The target is a DUF5615 domain-containing protein from Acidimicrobiales.

Target sequence: MKFLIDQNRSPRLAELLRDGGHDAVHTLELGLERAPDDELLVLAASQERIIVSGDTDFGALLALRDRRSPSVVLFRSRHTFTADDQYALIRDHLDDIAPDLEAGAVVVITDDRIRVRRLPLLHDEQQ

Starting binder sequence: QFEDFLEYKKSFNDEQEEIFKKDFDDFFDDFFNSDDEEEGSSEAFKSSFSEFLEKVKKEIKENQ

This is the structural model for those sequences.
Amino acid sequence: MKFLIDQNRSPRLAELLRDGGHDAVHTLELGLERAPDDELLVLAASQERIIVSGDTDFGALLALRDRRSPSVVLFRSRHTFTADDQYALIRDHLDDIAPDLEAGAVVVITDDRIRVRRLPLLHDEQQ
Amino acid sequence: QFEDFLEYKKSFNDEQEEIFKKDFDDFFDDFFNSDDEEEGSSEAFKSSFSEFLEKVKKEIKENQ
């Protein structure tokens, strides 16, 4: 799968995903560490990349713009997850969530659970 | 309705953006940390998000 790792995540997470056979790039590697979230949304959609971040702003933009893509994985935990912990959570659940991520979804990883919401957030898709 | 708010948000100064961000963090975490197993529909998110947007709009007007 293809990933775009936001600046609030470690570059090590991108390295771990690449070692796992994914096409992952960190915003720092692209010189985009200061890019607005709107710009990252457009880039990720055009490259069919899943955004990995801790920033809820992606959720707000997906909702307000009624977007069907890109998919976003958000880490929203009180605990400090290492890059290795974050990679393990993605790796261990990917088979279950990959169909959602390919169709367009927000995946929220908290301390207790993983929640998945299909895009667009504001309407159900017809059949 | 949501497109109207997006246009309104373009005029936000830094203080107004901060109000939105703090309130949205709380809304988002509350919504996605809910134990309500029936919150899987877009109608639930839409209803809660509409209420959130009205709350933020009121707060911003009160700070003008």

All structures and binding outcomes here are computed predictions, and none has been measured.

## Trial 1

Q: Good or bad for predicted binding: Lys21Ile, Phe24Leu, Phe28Tyr and Ser42Tyr?

A: Very bad, with no reliable pose. In the binder's second helix, Lys21 pairs with target Asp55 and Asp57, Phe24 covers target Thr56, Gly59 and Ala60, and Phe28 meets target Thr56, Leu74 and Val108. Losing a charge while reshaping this snug packing may be too much, though bulk at position 42 could also hurt.

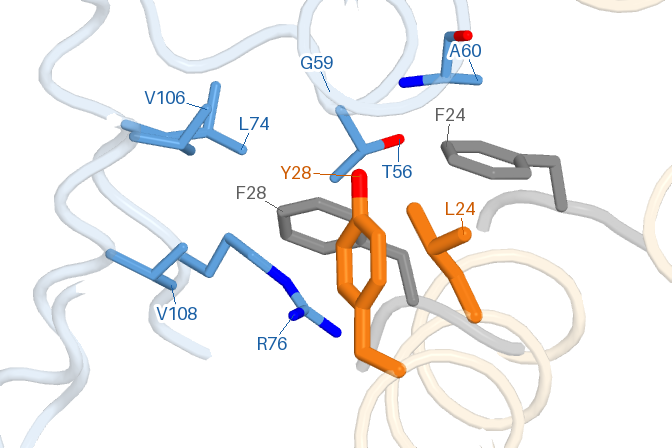
Phe28Tyr and Phe24Leu near target Thr56, Ala60, Leu74 and Val108, with old side chains gray, new ones orange and target residues blue. The close-ups each come from a single predicted structure, whose polar contacts are dashed; the discussion ignores those that don't recur across predictions.

## Trial 2

Q: Is the target expected to be bound less tightly after Phe31Tyr, Ser34Gln, Ser42Ala and Lys46Ala?

A: No, more tightly, and this becomes the working design. In the third helix, Ala42 gives up serine's hydrogen bonds to target Asp124 but still rests on target Leu122 through Asp124, while Ala46 keeps touching Leu122. Gln34 preserves a backbone hydrogen bond to target Arg115, and Tyr31 loses steady contact with target Arg117. Alanine may stabilize the helix, but no single mutation can be credited.

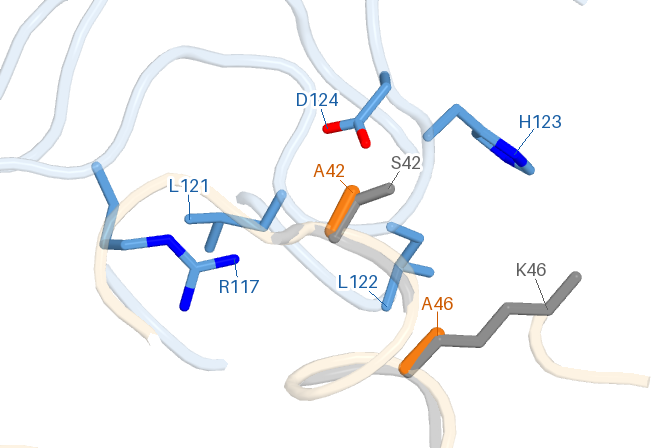
Ser42Ala and Lys46Ala beside target Leu122, His123 and Asp124.

## Trial 3

Q: How do Phe2Leu, Asp35Gln, Phe49Asn and Leu53Val compare with the working design in predicted binding?

A: The variant probably underperforms it. The pose shifts, with Leu2 and Asn49 turning toward target His123. Binder positions 5, 6, 49 and 53 all leave target Leu64, and Gln35 cannot keep aspartate's salt bridge to target Arg113. Smaller or polar side chains seem to hold the leucine's greasy surface poorly.

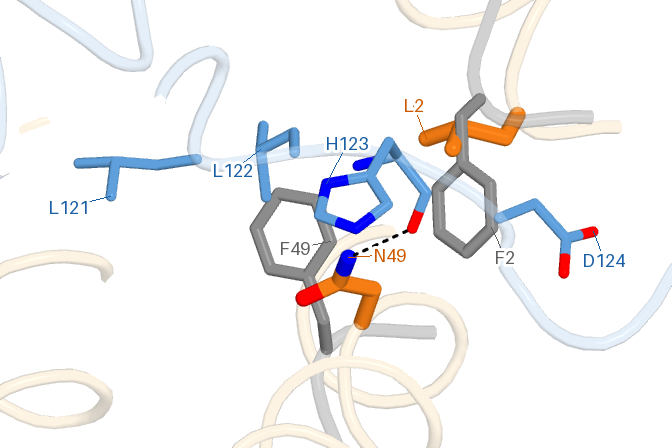
Phe49Asn and Phe2Leu near target Leu122 and His123, with the old binder laid onto the new pose.

## Trial 4

Q: Do Phe24Gln, Phe32Met, Ala46Leu and Leu53Tyr strengthen predicted binding?

A: No, it gets much weaker, and the binder has no dependable placement. Two rings leave the second helix: Phe24 from the target's helical patch around Gly59, and Phe32 from target Val108, Arg115 and Arg117. Flexible replacements may fill these sites poorly, or the larger residues at 46 and 53 may crowd the target.

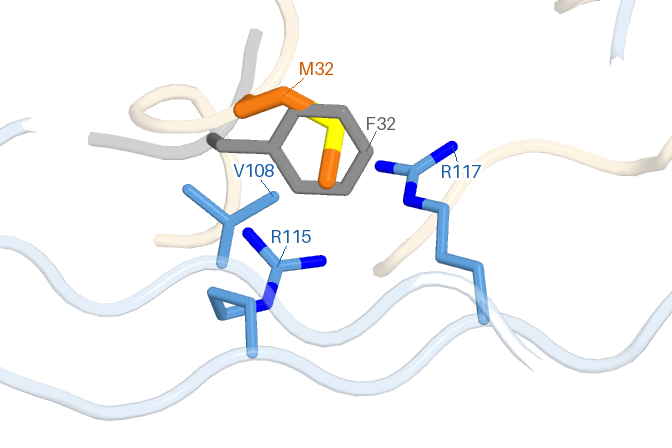
Phe32Met beside target Val108, Arg115 and Arg117.

## Trial 5

Q: Would Phe45Asn likely compromise the binder's hold?

A: Yes, the modelled hold weakens greatly. Phe45, in the third helix, lies against target Leu121 and Leu122, whereas asparagine reaches only Leu122. New contacts from binder Tyr31 do not compensate. This lone mutation suggests that the target's leucines need a large nonpolar partner.

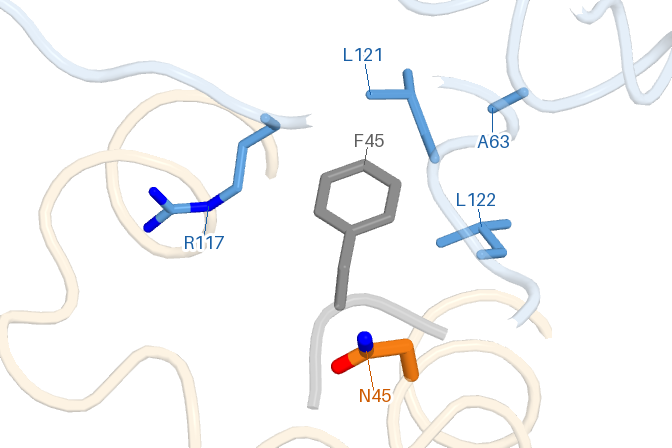
Phe45Asn near target Ala63, Leu121 and Leu122.

## Trial 6

Q: Is Gln1Ser good or bad for predicted binding?

A: Neither. Both side chains sit at the binder's tip without lasting target contact, so exchanging one polar group for another appears harmless. The working design keeps Gln1.

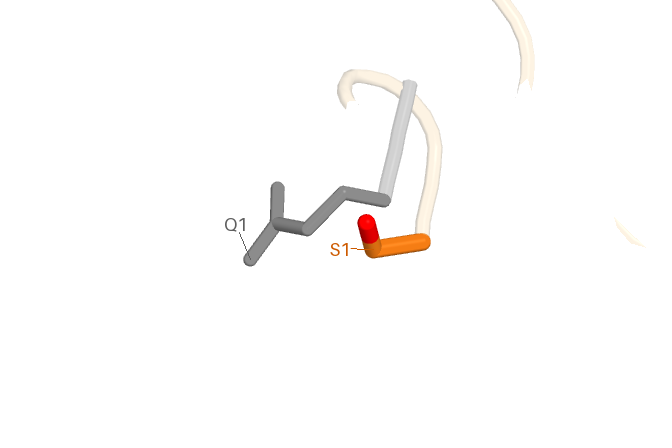
Gln1Ser, with no target residue close enough to draw.

## Trial 7

Q: Is the target expected to be held less tightly after Phe32Leu, Ser41Ala, Ala42Leu and Phe49Ile?

A: Yes, far less tightly, and no convincing pose emerges. The mutations remove the rings that meet target Val108 and Arg117 (binder Phe32) and target Ala63 and Leu64 (binder Phe49). Leucine and isoleucine are still hydrophobic, so shape may matter, though added bulk at 42 is another suspect.

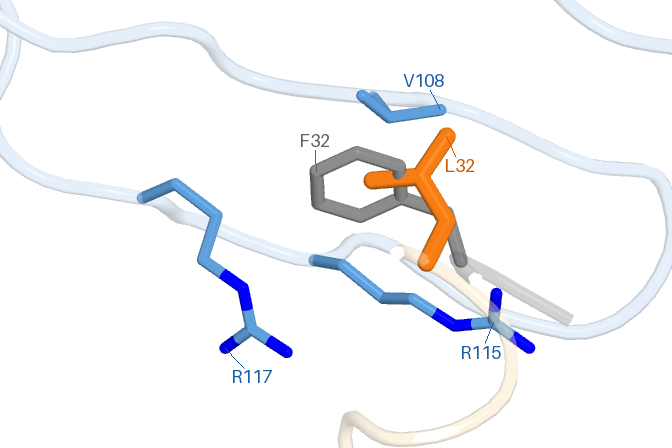
Phe32Leu beside target Val108, Arg115 and Arg117.

## Trial 8

Q: How does Gly40Phe fare against the working design in predicted binding?

A: It probably outperforms it, and Phe40 is carried forward. Glycine, in the loop before the third helix, only grazes target Arg117, while phenylalanine lies along the target strand from Arg115 through Val116 to Arg117. Arginine's long chain and flat end suit an aromatic partner, which plausibly explains the gain. Nearby, binder Tyr31 settles against Arg117, Phe32 reaches target Val106, and Glu37 pairs with Arg115.

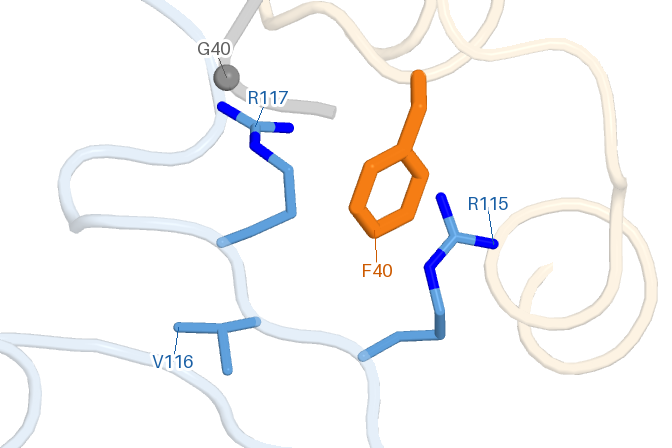
Gly40Phe along target Arg115, Val116 and Arg117, with the old binder laid onto the new pose.

## Trial 9

Q: Does Phe2Tyr strengthen predicted binding?

A: No, it stays about the same. Either ring, at the start of the first helix, touches target Leu64 and Leu122, and the hydroxyl adds no contact. The working design is unchanged.

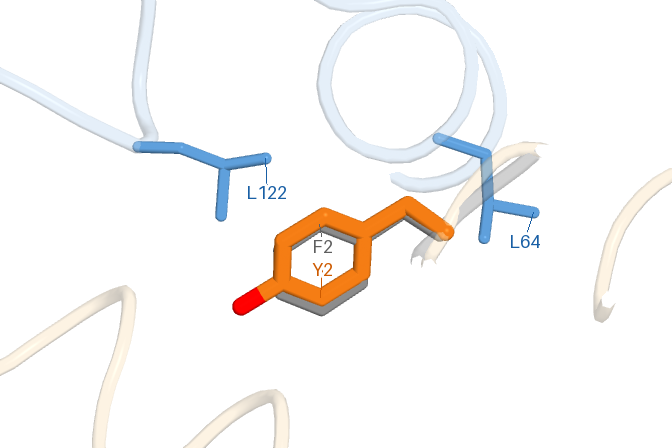
Phe2Tyr beside target Leu64 and Leu122.

## Trial 10

Q: Would Leu6Tyr, Tyr31Trp, Phe32Asn and Ala42Gln likely compromise the hold?

A: Yes, the predicted loss is large. Tyr6 and Gln42 find hydrogen bonds to target Arg65 and the backbone of target Pro120, respectively. However, Tyr6 leaves target Leu64, Trp31 drops tyrosine's hydrogen bond to target Arg117, and Asn32 loses target Val106 and Arg117. The new polar contacts apparently cannot repay these losses.

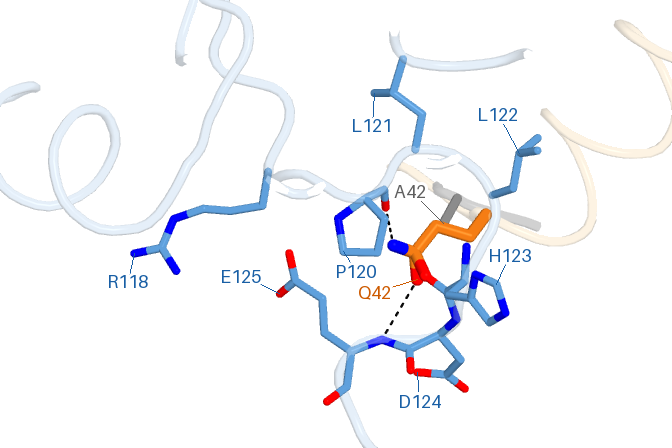
Ala42Gln near target Pro120, Leu122 and His123.

## Trial 11

Q: Good or bad for modelled binding: Phe12Lys?

A: Very bad. Neither residue, in the loop after the first helix, steadily touches the target, so direct contacts do not explain it. Yet binder Tyr31, Phe32 and Phe40 all lose some packing against the target's strands. Perhaps Phe12 supports the binder's own fold in a way that charged lysine cannot.

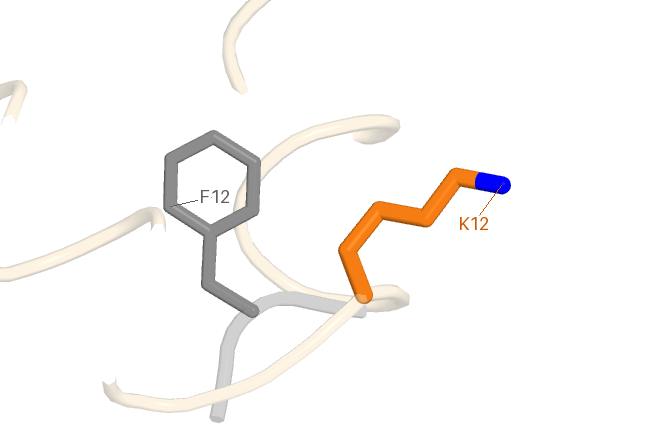
Phe12Lys, with no target residue within drawing range.

## Trial 12

Q: Should we expect the target to be bound less tightly after Glu15Lys?

A: No, about equally tightly. Position 15, early in the second helix, has no persistent target partner before or after, which may be why reversing its charge matters little. Glu15 stays.

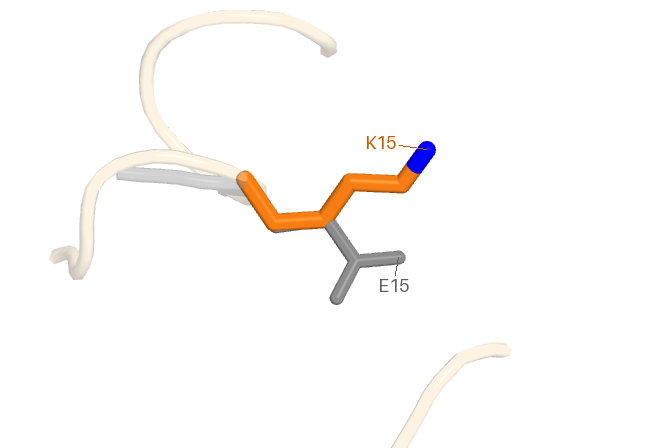
Glu15Lys, with no target residue near enough to show.

## Trial 13

Q: How do Leu6Ala, Phe24Val, Asn33Gln and Ser41Thr compare with the working design in predicted binding?

A: The variant probably falls far below it. Ala6 no longer reaches target Leu64, and Val24 keeps target Ala60 but loses Thr56 and Gly59. Neighboring binder Phe28 also slips off target Leu74 and Val108. Positions 33 and 41 only brush the target either way, so the shrunken hydrophobic side chains are the likelier cause.

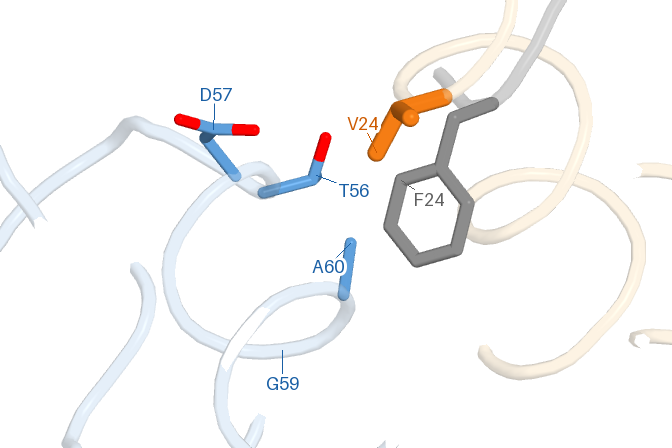
Phe24Val beside target Thr56, Gly59 and Ala60.

## Trial 14

Q: Do Phe2Tyr, Gln16Ala, Glu17Lys and Lys61Glu strengthen predicted binding?

A: Yes, and all four enter the working design. Tyr2 keeps its contacts with target Leu64 and Leu122, and the other three, in the second and third helices, make no steady target contact. Binder Lys21 even loses its salt bridge to target Asp57, so contacts do not explain the gain. Since Phe2Tyr alone is neutral, the others may contribute through helix stability or charge distribution.

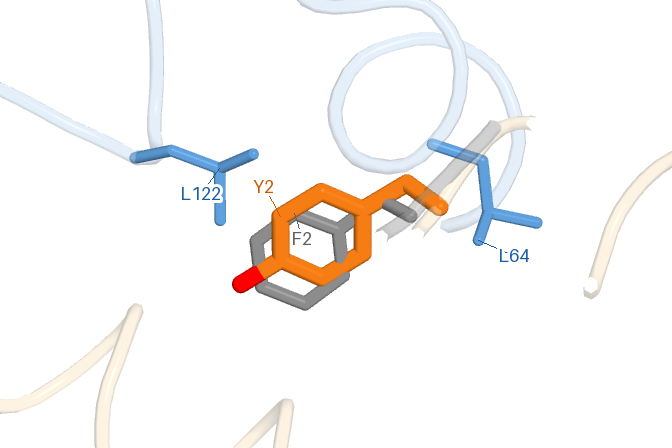
Phe2Tyr next to target Leu64 and Leu122.

## Trial 15

Q: Would Glu3Met, Phe24Tyr, Gln34Lys and Leu53Phe likely compromise the hold?

A: Yes, severely, and the prediction offers no trustworthy pose. Phe24 lies close against target Gly59 and Ala60, where a hydroxyl may not fit. Lys34 could also repel target Arg115, and Phe53 could crowd target Leu64. Every replacement tried at 24 accompanies a large loss, though always alongside other mutations.

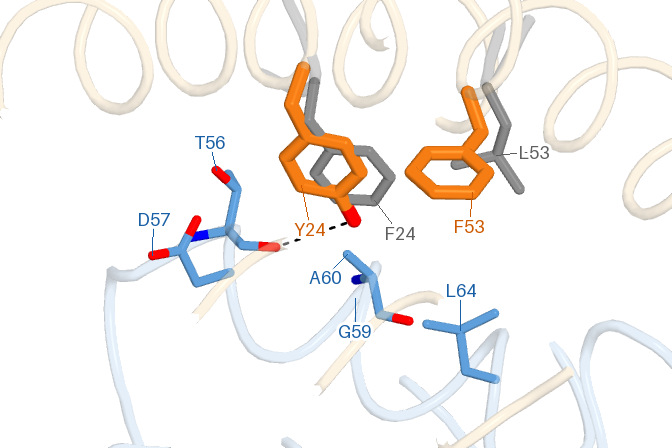
Phe24Tyr and Leu53Phe near target Thr56, Gly59, Ala60 and Leu64.

## Trial 16

Q: Are Lys9Leu, Tyr31Trp, Phe32Met and Phe40Ser good or bad for predicted binding?

A: Very bad. Leu9, in the first helix, cannot keep lysine's salt bridge to target Asp57. Trp31 loses the hydrogen bond to target Arg117, Met32 misses target Val106, and Ser40 lets go of the target's Arg115 to Arg117 strand. Given the earlier benefit of Phe40 alone, its removal probably contributes.

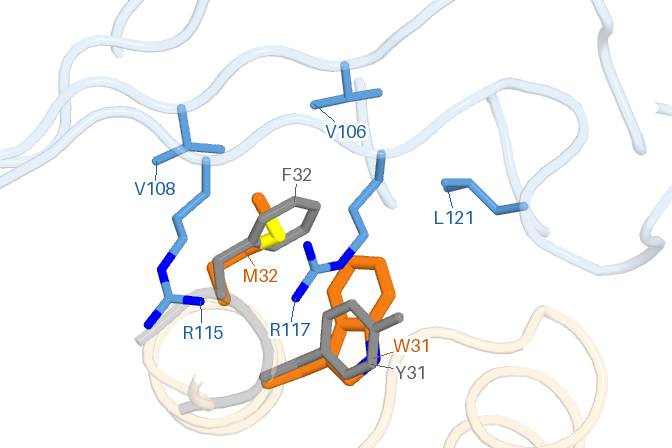
Phe32Met and Tyr31Trp near target Val106, Val108, Arg115 and Arg117.

## Trial 17

Q: Is the target expected to be bound less tightly after Asp29Gly?

A: Yes, much less tightly. Asp29 forms a salt bridge with target Arg76, which glycine scarcely touches, and binder Phe40 loses target Arg115 and Val116. The missing charge is a likely cause, though glycine may also loosen the second helix.

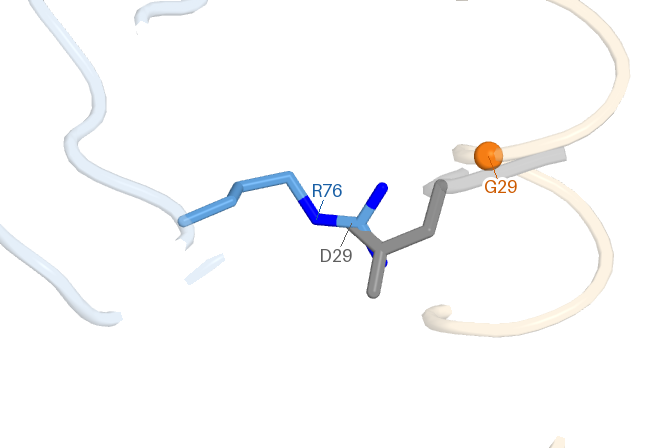
Asp29Gly beside target Arg76.

## Trial 18

Q: How do Phe28Ser, Asn33Asp, Asp35Glu and Ala46Gly fare against the working design in predicted binding?

A: The variant probably does far worse, and its placement is uncertain. Serine is too small to replace Phe28 against target Thr56, Leu74 and Val108, making it a leading suspect. Positions 33 and 35, both partners of target Arg113, change too, and Gly46 removes the side chain resting on target Leu122.

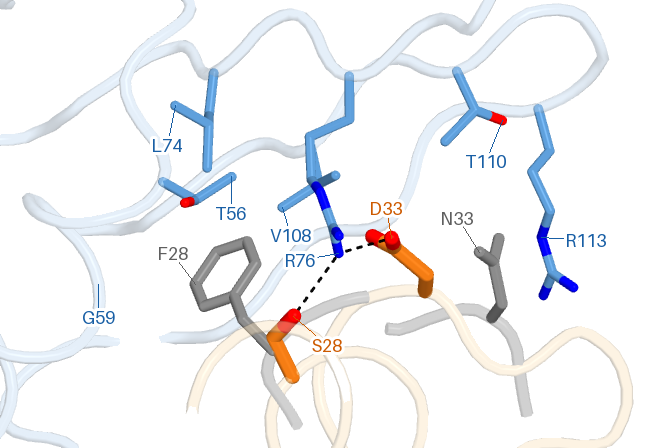
Asn33Asp and Phe28Ser near target Thr56, Leu74, Val108 and Arg113.

## Trial 19

Q: Do Leu6Ile, Tyr31Ser, Asn33Glu and Ala46Pro strengthen predicted binding?

A: No, it weakens sharply, with no credible pose. Ser31 lacks the ring that lies against target Arg117, and proline may distort the third helix where it meets target Leu122. The mutations at 6 and 33 could also contribute.

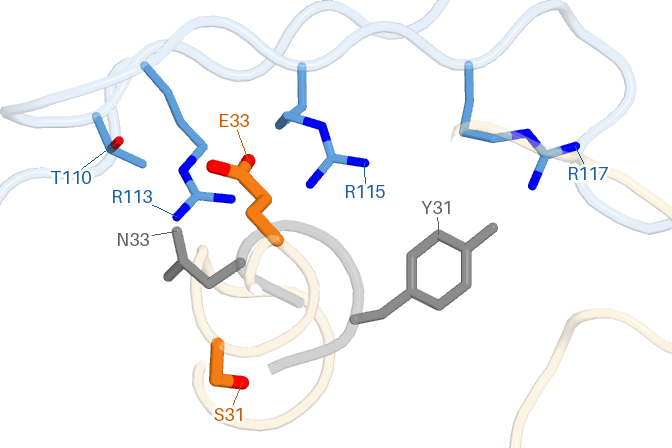
Asn33Glu and Tyr31Ser near target Arg113, Arg115 and Arg117, with the variant laid onto the earlier design's pose.

## The resulting design

The best design comes from trial 14. It carries Phe2Tyr, Gln16Ala, Glu17Lys, Phe31Tyr, Ser34Gln, Gly40Phe, Ser42Ala, Lys46Ala and Lys61Glu, and is predicted to bind far better than the start, with a confidently modelled interface.

Final sequence: QYEDFLEYKKSFNDEAKEIFKKDFDDFFDDYFNQDDEEEFSAEAFASSFSEFLEKVKKEIEENQ

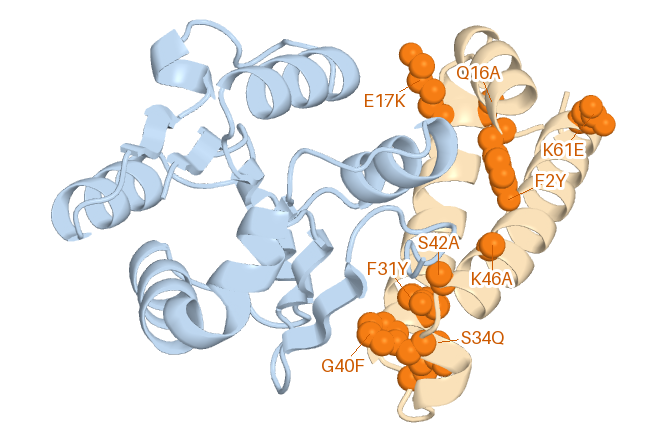
The whole final complex, with the target pale blue, the binder pale orange and side chains that differ from the start as orange spheres.

## What this target wants

The predictions favor broad hydrophobic coverage, much of it aromatic. Binder Phe24 and Phe28 span the target from Thr56 and Ala60 to Leu74 and Val108, while Tyr31, Phe32 and Phe40 gather on the strand bearing target Arg115 and Arg117. Phe45 covers target Leu121 and Leu122, and Tyr2, Phe5, Leu6, Phe49 and Leu53 surround target Leu64. Single mutations support the rings at 40 and 45, and show that position 2 accepts phenylalanine or tyrosine. The evidence for the rest is less direct.

Around this core, the predictions favor complementary charges, most clearly binder Asp29 facing target Arg76. Binder Asp35 and Glu37 also pair with target Arg113 and Arg115, and Lys9 and Lys21 with target Asp57 and Asp55. Small alanines suit positions 42 and 46.

The predictions argue against shrinking the core side chains, trading their packing for polar contacts, or putting glycine or proline in the contacting helices. They also warn against assuming that a residue away from the target is free to change: the substitutions at 1 and 15 are tolerated, but Phe12 is best kept.